Biochemist: The target is an alpha/beta fold hydrolase from Streptomycetaceae, possibly just one domain: MPALHHLLTSDADIAFWDEGEGDAVLLVHGSFGADWFAPLAGLLPGLRVVRTHRAGYGRSRDRSGRLSVTGHTRHLAEVLGAQGIGQAHVVGHSTGGTHALQLAAAHPGIVRSMVLVEAALP

The starting minibinder is: DEEWKEIGAQVYDFLRKRSSDKKKPGEKIPILIILGEDDDHPLLREIVENFKKLAGGRRVRVEIILLD

Predicted structure:
Amino acid sequence: MPALHHLLTSDADIAFWDEGEGDAVLLVHGSFGADWFAPLAGLLPGLRVVRTHRAGYGRSRDRSGRLSVTGHTRHLAEVLGAQGIGQAHVVGHSTGGTHALQLAAAHPGIVRSMVLVEAALP
Amino acid sequence: DEEWKEIGAQVYDFLRKRSSDKKKPGEKIPILIILGEDDDHPLLREIVENFKKLAGGRRVRVEIILLD
């Protein structure tokens, strides 16, 4: 039923959900409201939806004390890798849009398309 | 609520039009930008160029939707 997972990385414990089948979509919340994308996860029938809590938000723990944009971006790539996802669409809100953009820049083969919802400019 | 239904419809429509096939070499990453009704967009062109730069320069193609 609930598919809550945890990925232990070198500097964080990342909670995430991985539900559904089909093309993969990664949902990246912003600095406010770790579960902001939970409603969207139910509005994407026929897609495999991966939703994370970034380190230090919600059910995730930041073990480093301060993570950069690069650190948060690496965690996204690590979650996709751990789930066997070679390419995904990425949907980012606010500062999560910043992380989505950096993911595309750092790992261009991983990102199939992107949706930025009210994304913050860095 | 009502805002989530609109956002969800726009996101779903954008995503389903793009197949799960891997991005071909040289193919740009399609980007949909969704902005709120109350956002001030006097610098929309500059915003788009900043997002292109952050996403890896010329490797992206951008669409923009303004929510009512």

How does it sit?

Structural biologist: Every structure and binding outcome here is computed, not measured. The binder's strand pairs with the target's strand along Met114, Leu116 and Glu118. Its first helix covers a hydrophobic surface including target Trp36, Leu40 and Leu47, while its second lies against target Leu101 and Leu121.

Biochemist: Take the binder variant Leu15Ala + Arg18Asn + Ile33Val + Gly36Lys. In the first helix, Leu15 rests on target Val25, Leu47 and His89, and Arg18 grazes Arg112. In the strand, Ile33 meets target Leu116 and Gly36 brushes Glu118. Is that bad news for binding?

Structural biologist: No, good news: predicted binding rises, making this the current lead. Ala15 keeps target His89, Asn18 makes a backbone hydrogen bond to Arg112, and Val33 and Lys36 touch little. Binder Val11 shifts onto target Leu44 and Val91, so the helix may settle better, though no single mutation can be credited.

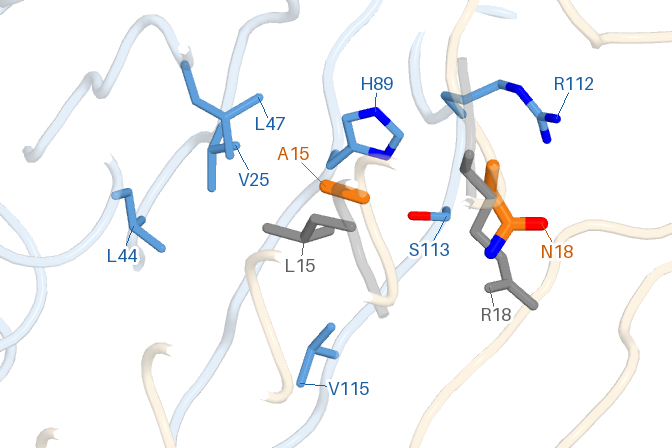
Leu15Ala and Arg18Asn near target Val25, Leu47, His89 and Arg112, with old side chains gray, new ones orange and target residues blue. Dashes in these pictures mark polar contacts in a single prediction; a bond that most other predictions lack is treated as absent in the text.

Biochemist: Ala15 touches target His89, strand residues Pro30 and Leu32 pair with target Met114, and second-helix Phe51 contacts Leu101. Would you expect Ala15Arg + Pro30Ala + Leu32Tyr + Phe51Met to help engagement?

Structural biologist: No, it should hinder it severely. The modelled pose changes: the strand pairing slips, and Met51 lands by target Trp36 and Phe37. The bulkier Arg15 and Tyr32 may not fit the original arrangement.

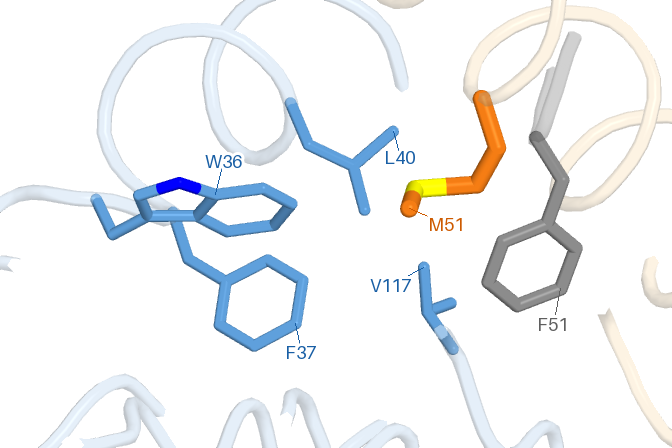
Phe51Met by target Trp36, Phe37, Leu40 and Val117, with the old binder laid onto the new pose.

Biochemist: Strand residue Ile29 only skims target Val111 and Ser113, while Phe51 leans on Leu101. Is binding gained or reduced with Ile29Leu + Phe51Tyr?

Structural biologist: Gained, in the prediction, and both carry forward. Leu29 nestles against target Val111 and Ser113, while Tyr51 has no stable contact here. Leucine's shape may fit better, but it isn't tested alone.

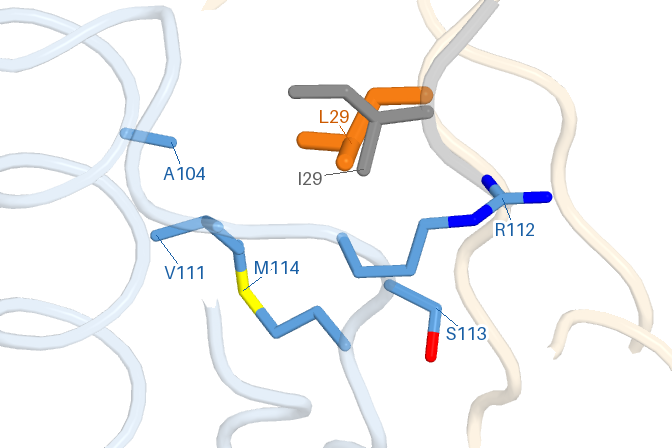
Ile29Leu beside target Val111 and Ser113.

Biochemist: Strand residue Leu35 lies against target Glu118, and second-helix Ala55 just reaches Ala105. With Leu35Gln + Ala55Gly, do we lose affinity?

Structural biologist: Yes, predicted affinity falls sharply, and no reliable pose emerges. Losing a hydrophobic side chain and putting glycine in a helix could both destabilize the binder.

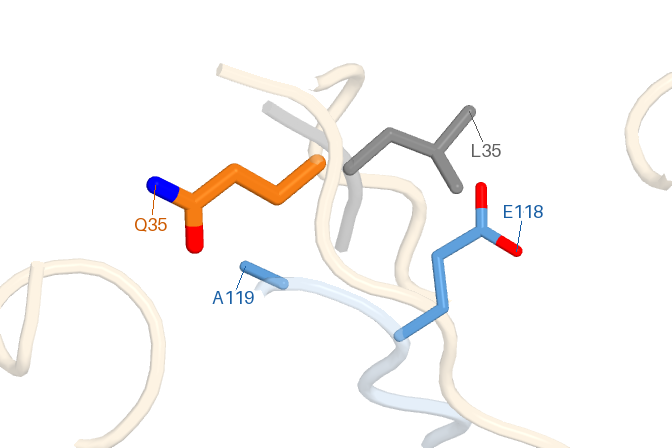
Leu35Gln near target Glu118 and Ala119, with the variant laid onto the earlier pose.

Biochemist: Asn18 bonds to target Arg112, and Leu32 sits on target Val115. Is Asn18Arg + Leu32Lys bad news?

Structural biologist: Yes, modelled binding suffers badly. Arg18 loses the hydrogen bond. Lys32 keeps the strand pairing and the Val115 contact, but a charge on that nonpolar surface is probably costly.

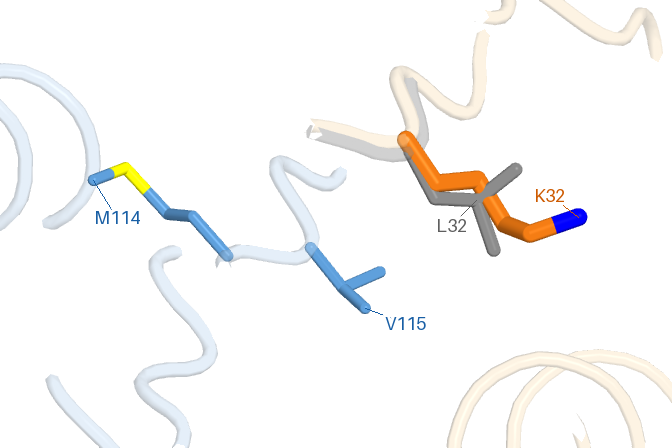
Leu32Lys beside target Met114 and Val115.

Biochemist: In the first helix, Glu3 touches target Leu121, and Val11 contacts Leu44, Val91 and Val115. Should Glu3Arg + Val11Ile help the binder engage?

Structural biologist: Yes, it is predicted to help, and this becomes the current lead. Arg3 forms a salt bridge with target Glu118, and Ile11 keeps valine's partners. Complementary charge and fuller hydrophobic packing could each contribute.

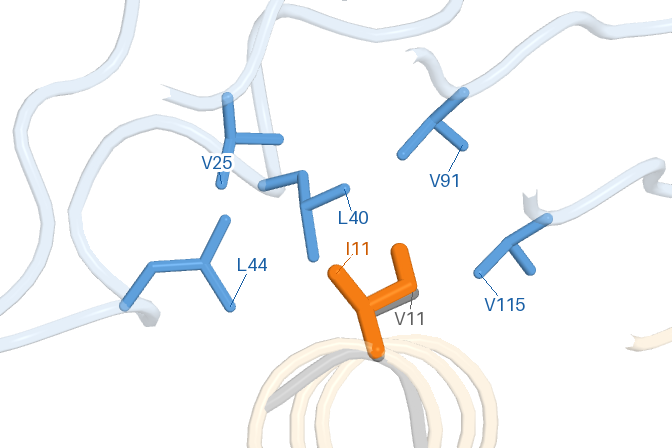
Val11Ile among target Leu44, Val91 and Val115.

Biochemist: Strand residue Ile34 covers target Val115 and Val117, and second-helix Glu46 grazes Pro122. Is binding gained or reduced with Ile34Trp + Glu46Val?

Structural biologist: Greatly reduced, by prediction. Trp34 keeps the backbone pairing but loses target Val115, while Val46 reaches Leu121. The indole may be too large for this spot.

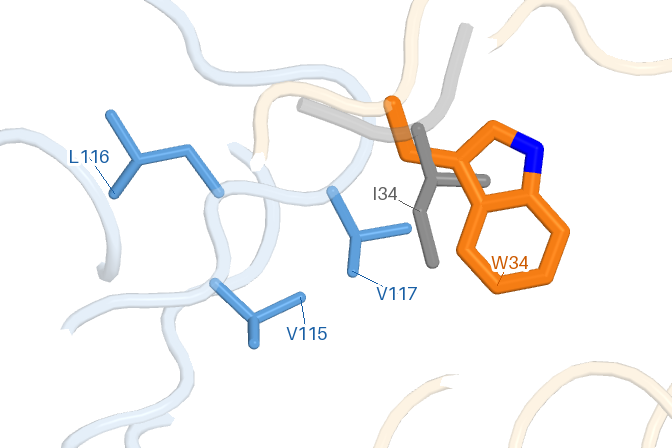
Ile34Trp by target Val115, Leu116 and Val117.

Biochemist: In the first helix, Trp4 nestles among target Trp36, Phe37, Pro39 and Leu40, and Tyr12 rests on Leu47. Does Trp4Met + Tyr12Phe cost affinity?

Structural biologist: No, predicted affinity is about the same, so the current lead stays. Met4 keeps target Trp36 and Leu40, while Phe12 only brushes Leu47. Binder Ile7 picks up target Val117, perhaps compensating.

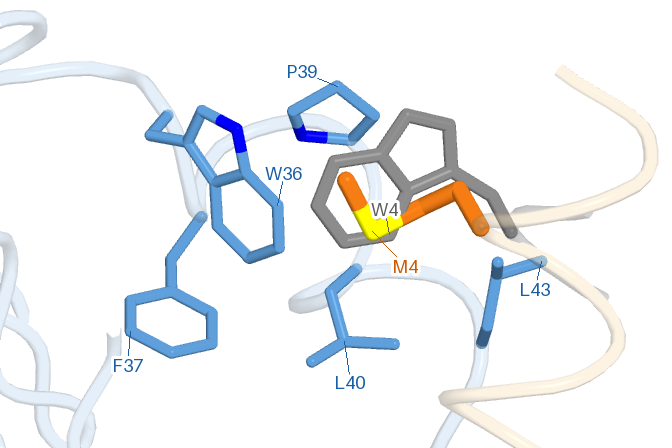
Trp4Met near target Trp36, Phe37, Pro39 and Leu40.

Biochemist: Trp4 has those same partners, and Ala15 touches target Leu47 and His89. Is Trp4Met + Ala15Ile bad news?

Structural biologist: Yes, computed binding suffers. Met4 holds only target Trp36. Ile15 adds Val25, but binder Ile11, Phe14 and Asn18 each lose a contact. Since Met4 is tolerated alongside Phe12, I suspect isoleucine's bulk nudges the helix.

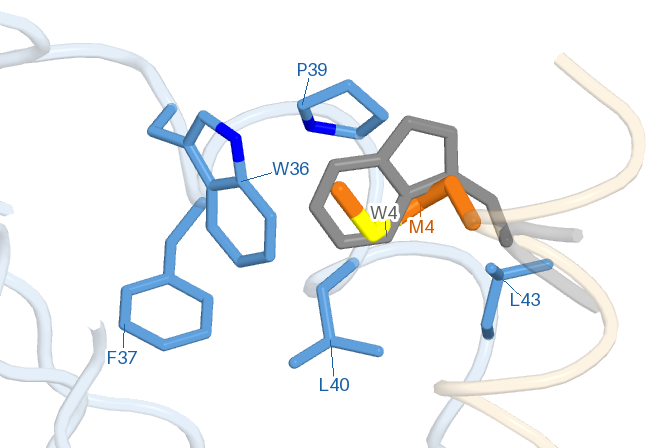
Trp4Met by target Trp36, Phe37 and Leu40.

Biochemist: First-helix Phe14 covers target Ser113 and Val115, and loop residue Arg58 hydrogen-bonds to the backbone of target Ala104. Would you expect Phe14Thr + Arg58His to help?

Structural biologist: No, it should hinder engagement in the model. Thr14 keeps only Val115, and His58 has no lasting contact. Both replacements may simply lack the reach.

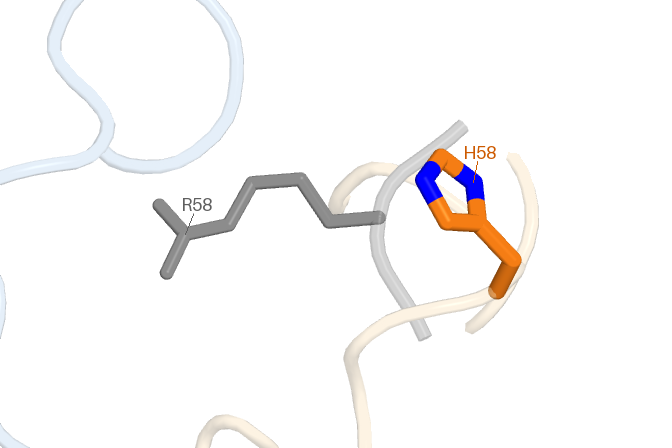
Arg58His, with the old binder laid onto the new pose and no target residue close enough to draw.

Biochemist: Asn18 has its backbone bond to target Arg112, which loop residue Lys22 hardly touches. Is binding gained or reduced with Asn18Tyr + Lys22Pro?

Structural biologist: Gained, as computed, giving a new current lead. Tyr18 keeps the bond and also lies against target Arg112 and Ser113, while binder Arg16 gains a salt bridge with target Asp23. Pro22 still makes little contact. The ring probably adds packing, and proline may stiffen the loop.

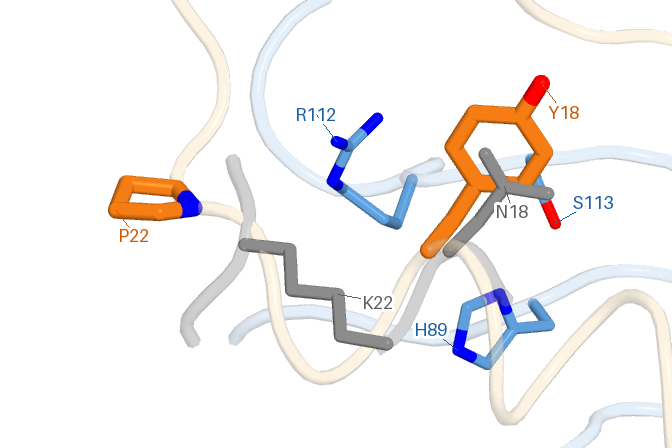
Asn18Tyr and Lys22Pro near target His89, Arg112 and Ser113.

Biochemist: Tyr12 rests on target Leu47, while the binder's second-helix Leu44 has no regular partner. With Tyr12Arg + Leu44Ile, do we lose affinity?

Structural biologist: Yes, predicted affinity falls steeply. Arg12 moves to target Leu44 and Pro45, Ile44 stays out of contact, and binder Arg16 loses its salt bridge. A charged side chain may suit this hydrophobic patch poorly.

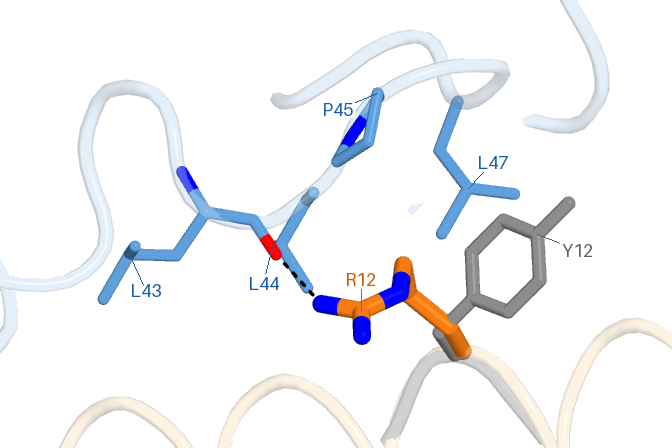
Tyr12Arg near target Leu44, Pro45 and Leu47.

Biochemist: Loop residue Lys23 bonds to the backbone of target Pro108 and lies along Arg112. Second-helix Val48 makes no steady contact. Is Lys23Arg + Val48Ile bad news?

Structural biologist: Yes, predicted binding suffers heavily. Arg23 keeps target Arg112 but loses the Pro108 bond, binder Tyr18 loses its own hydrogen bond, and Ile48 still has no partner. Arginine's broader tip may not fit where lysine's does.

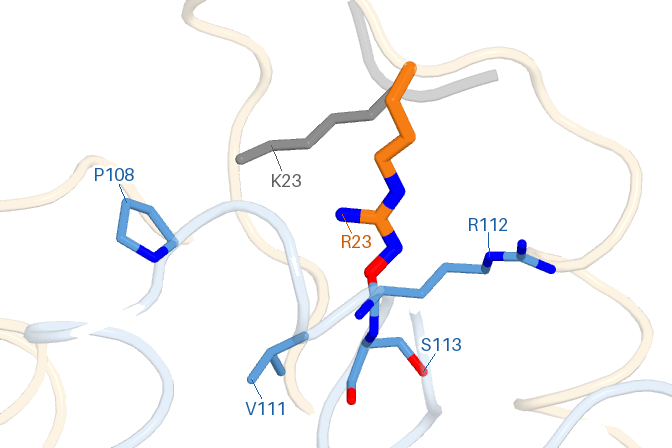
Lys23Arg near target Pro108 and Arg112.

Biochemist: Loop residue Glu27 forms a salt bridge with target Arg112. Second-helix Asn50 bonds to the backbone of target Ala120 and touches Pro122. Should Glu27Asp + Asn50Gly help engagement?

Structural biologist: No, it is expected to hinder it greatly. Neither new residue holds a contact. Aspartate is probably too short for the bridge, and glycine has no side chain to offer.

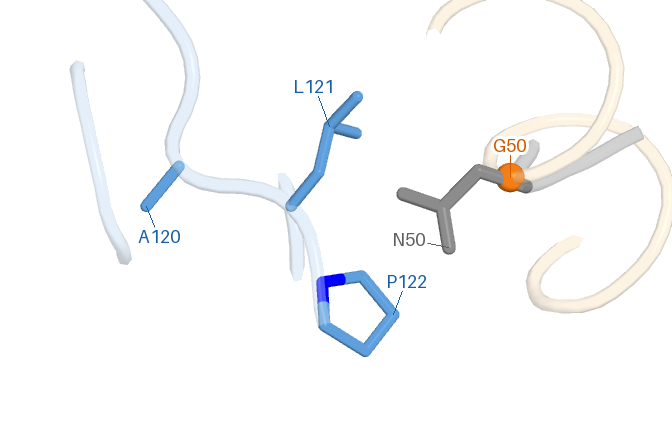
Asn50Gly by target Ala120, Leu121 and Pro122.

Biochemist: Loop residue Asp21 makes a backbone bond to target Arg112, and Arg58 now bonds to the backbones of target Ala104 and Pro108. Is binding gained or reduced with Asp21Lys + Arg58Phe?

Structural biologist: Much reduced, in the prediction. Lys21 keeps its bond, though it brings positive charge near target Arg112. Phenylalanine cannot replace arginine's hydrogen bonds, which likely matters too.

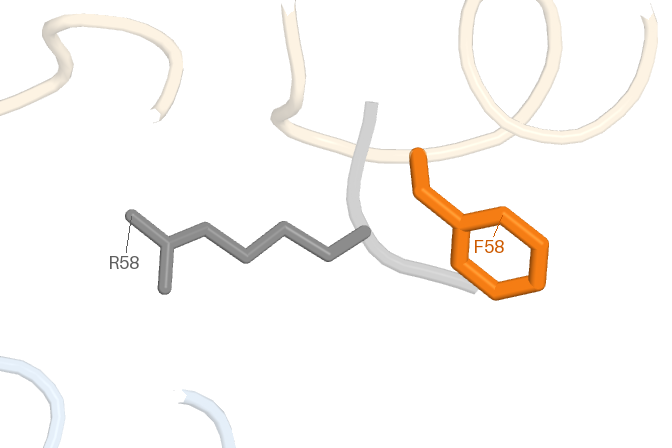
Arg58Phe, with the old binder laid onto the new pose and no target residue within drawing range.

Biochemist: Again, Tyr12 sits on target Leu47, and Lys23 holds Pro108 and Arg112. Does Tyr12Arg + Lys23Arg cost affinity?

Structural biologist: Yes, modelled affinity drops a long way. Arg12 bonds to the backbone of target Leu43, but Arg23 only skims its neighbors and binder Arg16 loses its salt bridge. Both mutations recur in poor variants, though neither is tested alone.

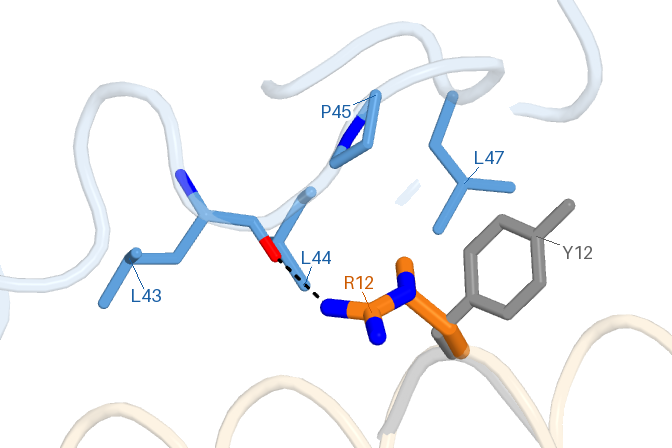
Tyr12Arg beside target Leu43, Leu44, Pro45 and Leu47.

Biochemist: Which design comes out best?

Structural biologist: The one that adds Asn18Tyr + Lys22Pro to the earlier gains. Its modelled interface is confident, and it is predicted to bind far better than the start: DERWKEIGAQIYDFARKYSSDPKKPGEKLPILVILKEDDDHPLLREIVENYKKLAGGRRVRVEIILLD

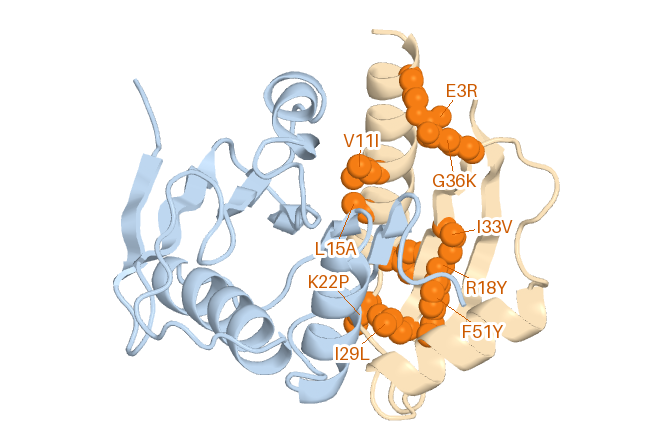
The final complex, with the target pale blue, the binder pale orange and side chains that differ from the start as orange spheres.

Biochemist: So what does this target want from a binder?

Structural biologist: The predictions favor a strand paired with target Met114 through Glu118, with aliphatic residues at binder positions 32, 34 and 35. The first helix does well with hydrophobic residues at 4 and 11, rings at 12, 14 and 18, and a small residue at 15.

At the edges, they favor binder Arg3, Arg16 and Glu27 opposite target Glu118, Asp23 and Arg112, respectively. Binder Lys23, Asn50, Tyr51 and Arg58 supply hydrogen bonds to the target's backbone.

They disfavor charge at binder positions 12 and 32, bulk at 15 and 34, glycine in the second helix, and swaps that lose those polar links, even conservative ones. Because the mutations come in groups, each single-position preference remains an inference.